# An antibody Fv against a MoaD family protein

The starting design was an antibody Fv, with a heavy chain (HC) and a light chain (LC), modelled against a MoaD family protein from Archaeoglobi. Every structure and binding outcome here was computed, not measured.

Target: MPRVKIKLFANLREIAGVKEDFVEAETLEEALREIIKKYPALEEKIFPDGELNKSLNIMVNGIHSELQKELREGDEIAIFPPVAGG

Starting design: VH: QVQLVQSGAEVKETGESLNISCKVSGNSSTGYYISWVRQMPGNGLEWMGRIYSENGDTNYRPSFQGHVTISADKSTSTAYLQWRSLKASDTAMYYCARESVISGSGGGPSLGMQIWGQGTMVTVSS VL: EIVMTQSPLTLPVTPGAPASISCRSSQSLLNDDGFILLDWYLQKPGQSPQLLIYLADERASGVPDRFSGSGSGTDFTLKISRVEAEDVGVYYCMQALGLRDFGQGTRLEIK

This is the structural model for those sequences.
């Protein structure tokens, strides 16, 4: 199982109470579900009503990625809430 | 996984045209920016401009606008920096760099130039 | 154009000692979403630049925790808690609010 870092930004940090943590996961979706197991308050922001919040900005190693993205050891996931613009 | 591989060193004469390339390998399906950065011999870094991979939108530092053209080919995941007529002052190292922005649609705050090419040395003699 | 001014321009450091590099911008780098759009880059001798810090204080992937960024508005600092030989090179701040403007660079060297 790849060990990956998840960085949380803005209000997601406040909701989770941490800036970042590590999870073991093979896909981006699995990593998001693992971080929610650690910080259940994130679930409503990440998977409202059981589906991915399309307004979130989610990157793997700085690359916007879809839930099926395969992870590698040492990957970094960054999660941002919606932003107004530049 | 993602790498930027630049074309090889160039030795040219004043007035010649030139097209150097930056190929993105390990590409994802999402859009990204490629910036070009100049470093003249013995000098610091100088941002020249960038292009958005999905729609070809460009931004230039005003001093480079009209002197260089930045373009991209989506089918080959390759960005280009082009001169119609080289000057001796174009002698420099040129880097391409992939820049991430928060929004997947290409907007929002920058997260920096996280991936850099190896550089292309361009020497222009008169 | 935002003018980015670094100091010092040359920084000799004893191995194991801390180092601090200052960067000042001609206007605030705070955007409407509350992000401070300042990066730090290191160019080691003979190498391409590498990102160290983004958003003023976020370490890029693989960057050791001895590197930290701070600052707000127009005044920014990069700190290295214990300088190692591999830290030799030129450090650049860069604003990312408008276009992109680098500082003139700070050459860190071991004395």

Numbering is sequential along each chain, and binder residues are marked HC or LC.

CDR-H3 lay across the target's strands and adjoining loops. HC Ile102 packed against target Asn57, Phe80 and Val83, and HC Leu111 against Met59 and Phe80. HC Ser100 hydrogen-bonded to the backbone of target Gly62, while the CDR-H3 backbone bonded to His64. LC Phe35 and Leu55 also met target Phe80, and LC Asp33 held Ala84 in the target's tail. LC Tyr54 hydrogen-bonded to target Lys7, and LC Glu58 formed salt bridges with Lys7 and Arg13. This design was the first lead.

## Round 1: HC I102S and G108D

With HC I102S and G108D in CDR-H3, the design ranked lower than the current lead. HC Ser102 still touched target Asn57 but lost Phe80, Val83 and the backbone bond to His64. HC Asp108 found no stable partner, where glycine had grazed the tail. Removing hydrophobic bulk was a likely cost, though the two effects were not separated.

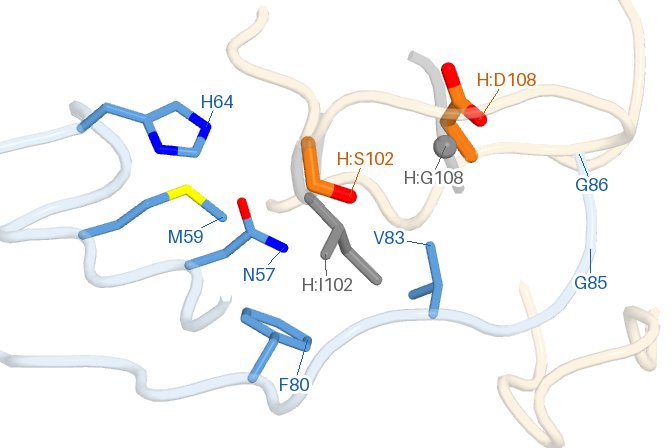
HC I102S and G108D near target Asn57, Phe80 and Val83, with old side chains gray, new ones orange and target residues blue. In every panel, a dashed line is a polar contact in that particular model; the text follows the consensus of the predictions, so the two can differ.

## Round 2: HC I102F and G104P

HC I102F with G104P came out behind in the prediction. HC Phe102 kept isoleucine's packing partners, but the backbone bonds from both positions to target His64 disappeared, and HC Pro104 simply rested against it. Proline lacks an amide hydrogen and restricts the backbone, which may have disturbed this loop.

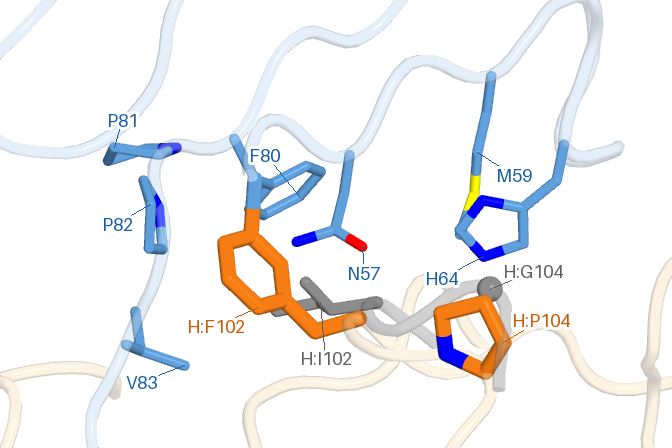
HC I102F and G104P beside target Asn57, His64, Phe80 and Val83.

## Round 3: HC S100H and LC E58Q

The pairing of HC S100H in CDR-H3 and LC E58Q in CDR-L2 ranked far lower. No reliable pose emerged, so new contacts could not be read. Glutamine removed the charge that had paired with target Lys7 and Arg13, while histidine may have crowded the spot where serine bonded to Gly62.

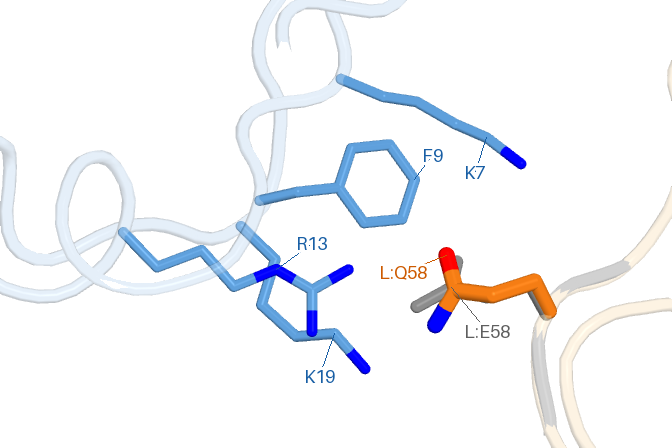
LC E58Q, laid onto the earlier design's pose, with target Lys7, Phe9, Arg13 and Lys19.

## Round 4: HC G108Y and LC Y54V

HC G108Y and the framework substitution LC Y54V put the design far behind. Its placement on the target was uncertain. Valine could not supply tyrosine's hydrogen bond to target Lys7, and a large ring replacing glycine may have fitted poorly by the tail.

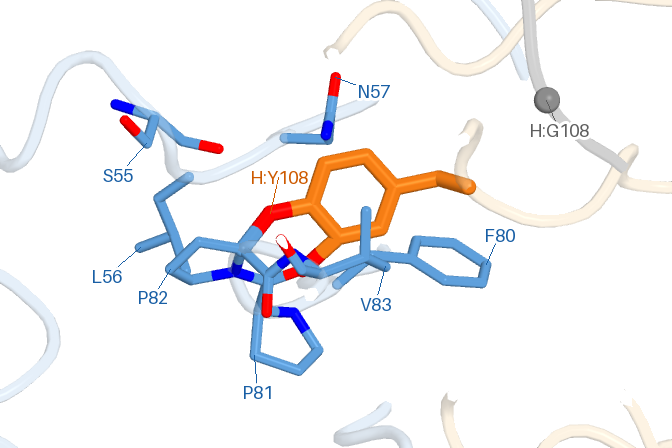
HC G108Y with target Asn57, Phe80 and Val83.

## Round 5: HC I102S and L111F

Combining HC I102S and L111F in CDR-H3 gave a lower ranking. HC Phe111 kept target Met59 and Phe80 and added Ala78, but HC Ser102 retained only Phe80, and LC Phe35 lost hold of that ring. Extra packing nearby apparently did not replace what isoleucine had provided.

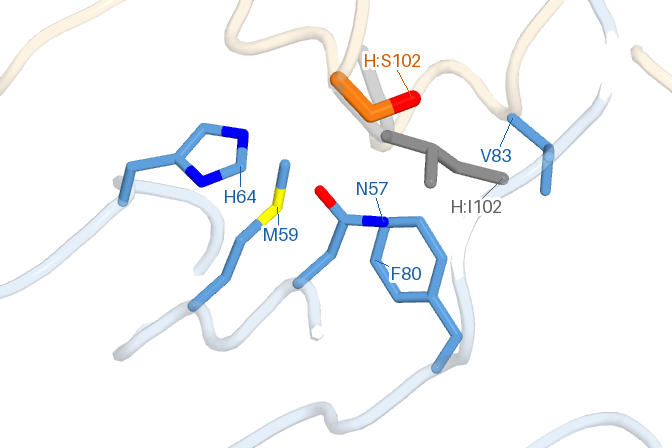
HC I102S among target Asn57, Met59, His64, Phe80 and Val83.

## Round 6: HC S28F and T30H

HC S28F and T30H, both in CDR-H1, came out ahead in the prediction. HC His30 packed on target Ile63, whereas threonine had met His64. HC Phe28 made no lasting contact, where serine had brushed Ile63. Histidine's ring may have covered this loop better, but the contacts explained little. Both substitutions were carried forward in the new lead.

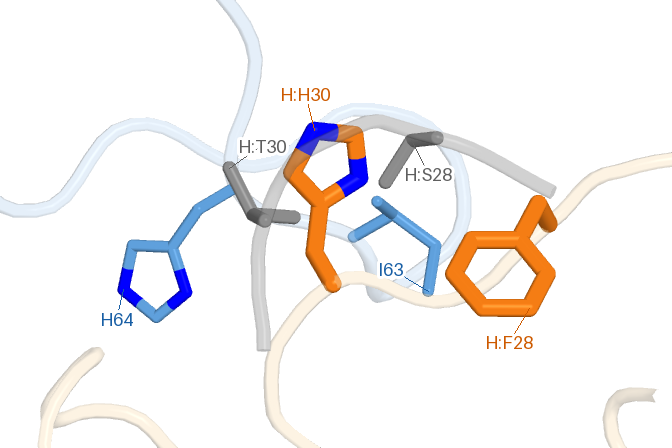
HC T30H and S28F beside target Ile63 and His64.

## Round 7: LC L55F and E58D

With LC L55F and E58D in CDR-L2, the design ranked higher than the current lead. Leucine had by now been touching target Phe9, and LC Phe55 reached both Phe9 and Phe80. LC Asp58 kept the salt bridge to target Arg13, exchanged Lys7 for Lys19 and left Phe9, which LC Tyr54 picked up. HC Val101 regained a backbone bond to target His64, while HC His30 and Arg98 lost Ile63.

A ring spanning two aromatic residues, beside a retained negative charge, plausibly suited this surface, though neither substitution was tested alone. Both joined the lead.

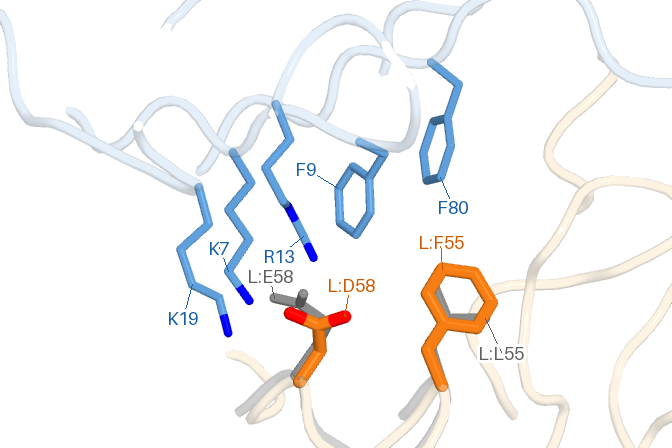
LC E58D and L55F with target Lys7, Phe9, Arg13, Lys19 and Phe80.

## Round 8: HC S100Q and LC F35Q

HC S100Q, together with LC F35Q in CDR-L1, fell far behind the current lead. HC Gln100 still touched target Gly62, but its hydrogen bond moved to His64. LC Gln35 only skimmed target Phe80 and Val83, where phenylalanine had packed. A polar amide was probably poor cover for that hydrophobic patch.

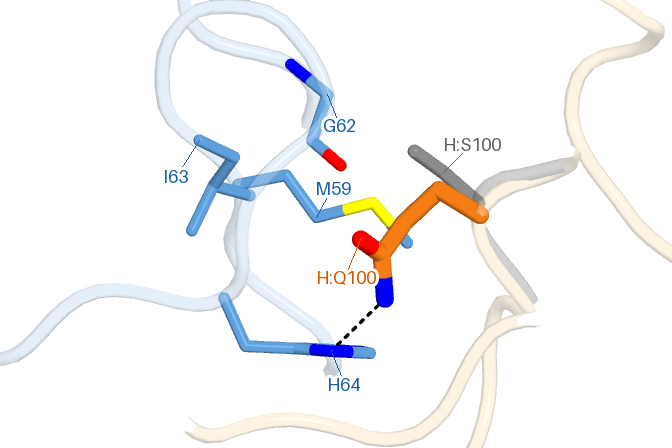
HC S100Q near target Met59, Gly62, Ile63 and His64.

## Round 9: HC I102F and LC Y54L

The variant carrying HC I102F and LC Y54L ranked much lower, and no dependable pose was found. Leucine lacked both the hydroxyl that had bonded to target Lys7 and the ring that had met Phe9. Phenylalanine may also have been too bulky for isoleucine's site.

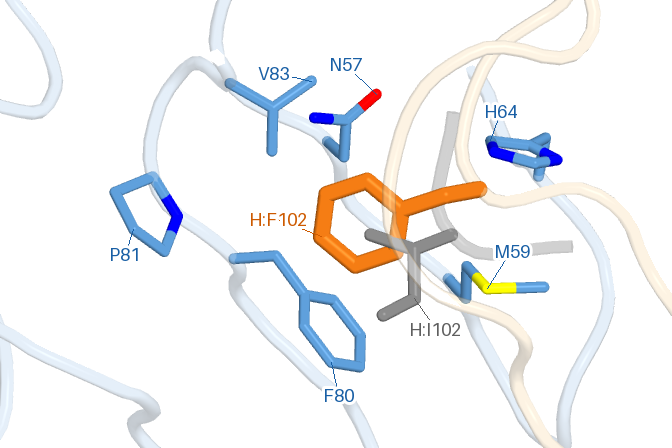
HC I102F with target Asn57, His64, Phe80 and Val83.

## Round 10: HC S100M and S103G

HC S100M and S103G in CDR-H3 came out far behind. HC Met100 packed on target Gly62 without serine's hydrogen bond. HC Gly103, replacing a serine with only marginal contacts, gained a backbone bond to target His64, but HC Val101 and Ile102 lost theirs. This suggested a less favorable seating of the loop.

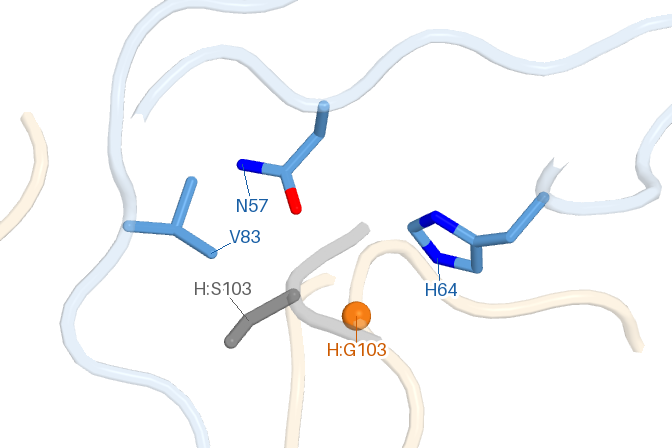
HC S103G beside target Asn57, His64 and Val83.

## Round 11: HC P109I and LC Y54L

A lower ranking followed HC P109I in CDR-H3 with LC Y54L. HC Ile109 packed on target Val83, where proline had only grazed the tail, but LC Leu54 held neither Lys7 nor Phe9. The pose shifted: HC Ser103 gained backbone bonds to target Asn57 and Val83, while LC Asp58 lost Arg13 and HC Ile102 lost His64. The new contacts apparently did not offset the losses.

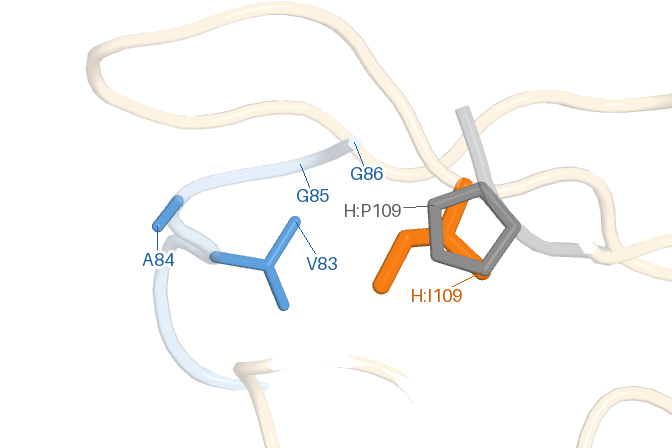
HC P109I with target Val83, Ala84, Gly85 and Gly86.

## Round 12: HC I102F and LC D33W

HC I102F plus LC D33W in CDR-L1 left the design far behind, with no trustworthy pose. LC Asp33 had packed on target Val83 and Ala84 and hydrogen-bonded to the Ala84 backbone. Both substitutions added bulk near Val83, so crowding was possible.

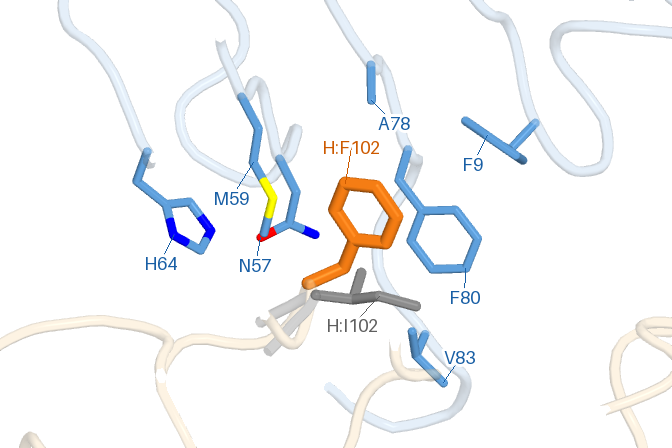
HC I102F among target Asn57, Met59, Phe80 and Val83.

## Round 13: HC R98L and G104N

The CDR-H3 pair HC R98L and G104N ranked below the current lead. Neither old residue had been in firm contact. HC Leu98 lost arginine's faint touch on target Gly62 and Ile63, and HC Asn104 merely brushed Asn57. Elsewhere, LC Tyr54 lost target Phe9 while LC Asp58 gained Lys7. These mixed changes gave no clear explanation.

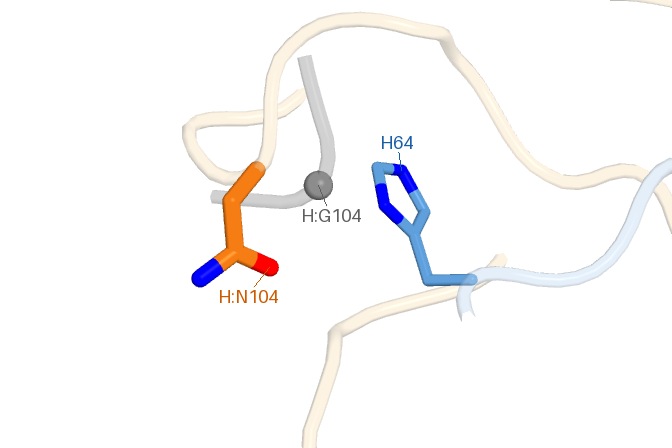
HC G104N next to target His64.

## Round 14: HC V101A and I102E

With HC V101A and I102E in CDR-H3, the prediction placed the design far behind. The pose was unresolved. Both old residues had made backbone bonds to target His64, and glutamate brought a charge where isoleucine had packed against Phe80 and Val83. Burying that charge would probably have been costly.

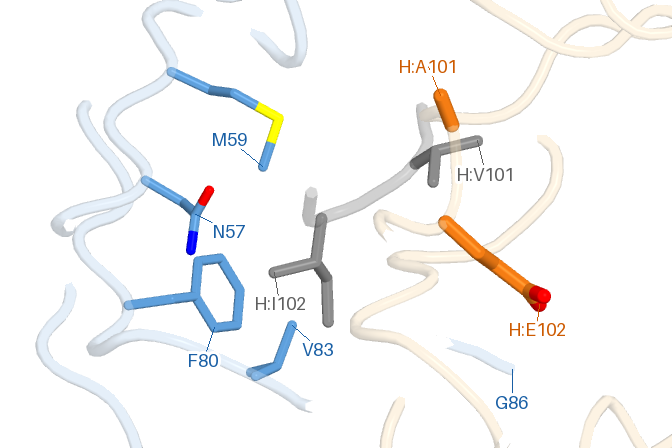
HC I102E and V101A, laid onto the earlier design's pose, with target Asn57, Met59, Phe80 and Val83.

## Round 15: LC F35L and S61E

LC F35L in CDR-L1 and S61E in CDR-L2 ranked far lower. LC Leu35 failed to keep phenylalanine's contacts with target Phe80 and Val83, suggesting that hydrophobicity without the ring's reach was insufficient. LC Glu61 pressed against target Glu76, which serine had hardly touched, and the like charges may have repelled.

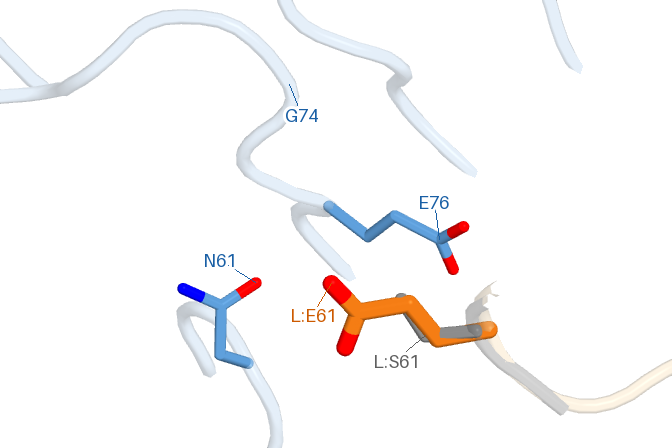
LC S61E near target Asn61, Gly74 and Glu76.

## The best design

The lead from round 7 was the best overall, carrying HC S28F and T30H with LC L55F and E58D. It ranked far higher than the start and had a confident predicted interface, in which HC His30 lay against target His64.

Final design: VH: QVQLVQSGAEVKETGESLNISCKVSGNFSHGYYISWVRQMPGNGLEWMGRIYSENGDTNYRPSFQGHVTISADKSTSTAYLQWRSLKASDTAMYYCARESVISGSGGGPSLGMQIWGQGTMVTVSS VL: EIVMTQSPLTLPVTPGAPASISCRSSQSLLNDDGFILLDWYLQKPGQSPQLLIYFADDRASGVPDRFSGSGSGTDFTLKISRVEAEDVGVYYCMQALGLRDFGQGTRLEIK

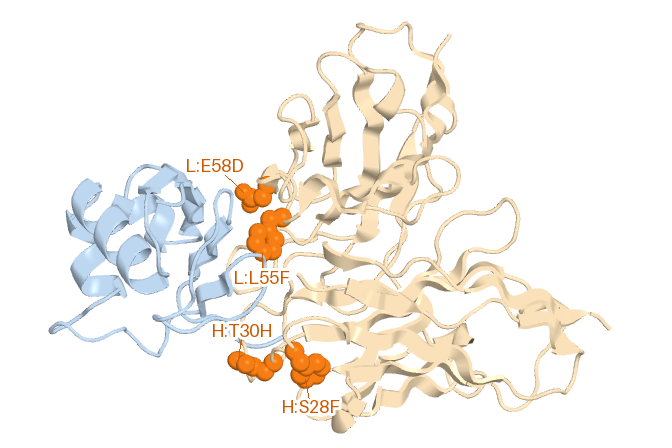
The whole final complex, with the target pale blue, the binder pale orange and side chains that differ from the start as orange spheres.

## What this target wants from a binder

Because substitutions came in pairs, the preferences at single positions remain inferences. The predictions favored hydrophobic cover over target Phe9, Met59, Phe80 and Val83, supplied by isoleucine at HC 102, leucine at HC 111 and phenylalanine at LC 35 and 55.

Around that patch, they favored a small hydrogen-bonding serine at HC 100 for target Gly62, and a CDR-H3 backbone able to bond to His64, with HC His30 alongside. On the light chain, they favored tyrosine at LC 54 for target Lys7 and Phe9, an acid at LC 58 for Arg13 and a neighboring lysine, and aspartate at LC 33 for the Ala84 backbone.

The predictions argued against serine, phenylalanine or glutamate at HC 102, larger side chains at HC 100, and removing the rings at LC 35 or 54. Designs that replaced the glycines at HC 104 or 108, neutralized LC 58 or put an acid beside target Glu76 also ranked lower.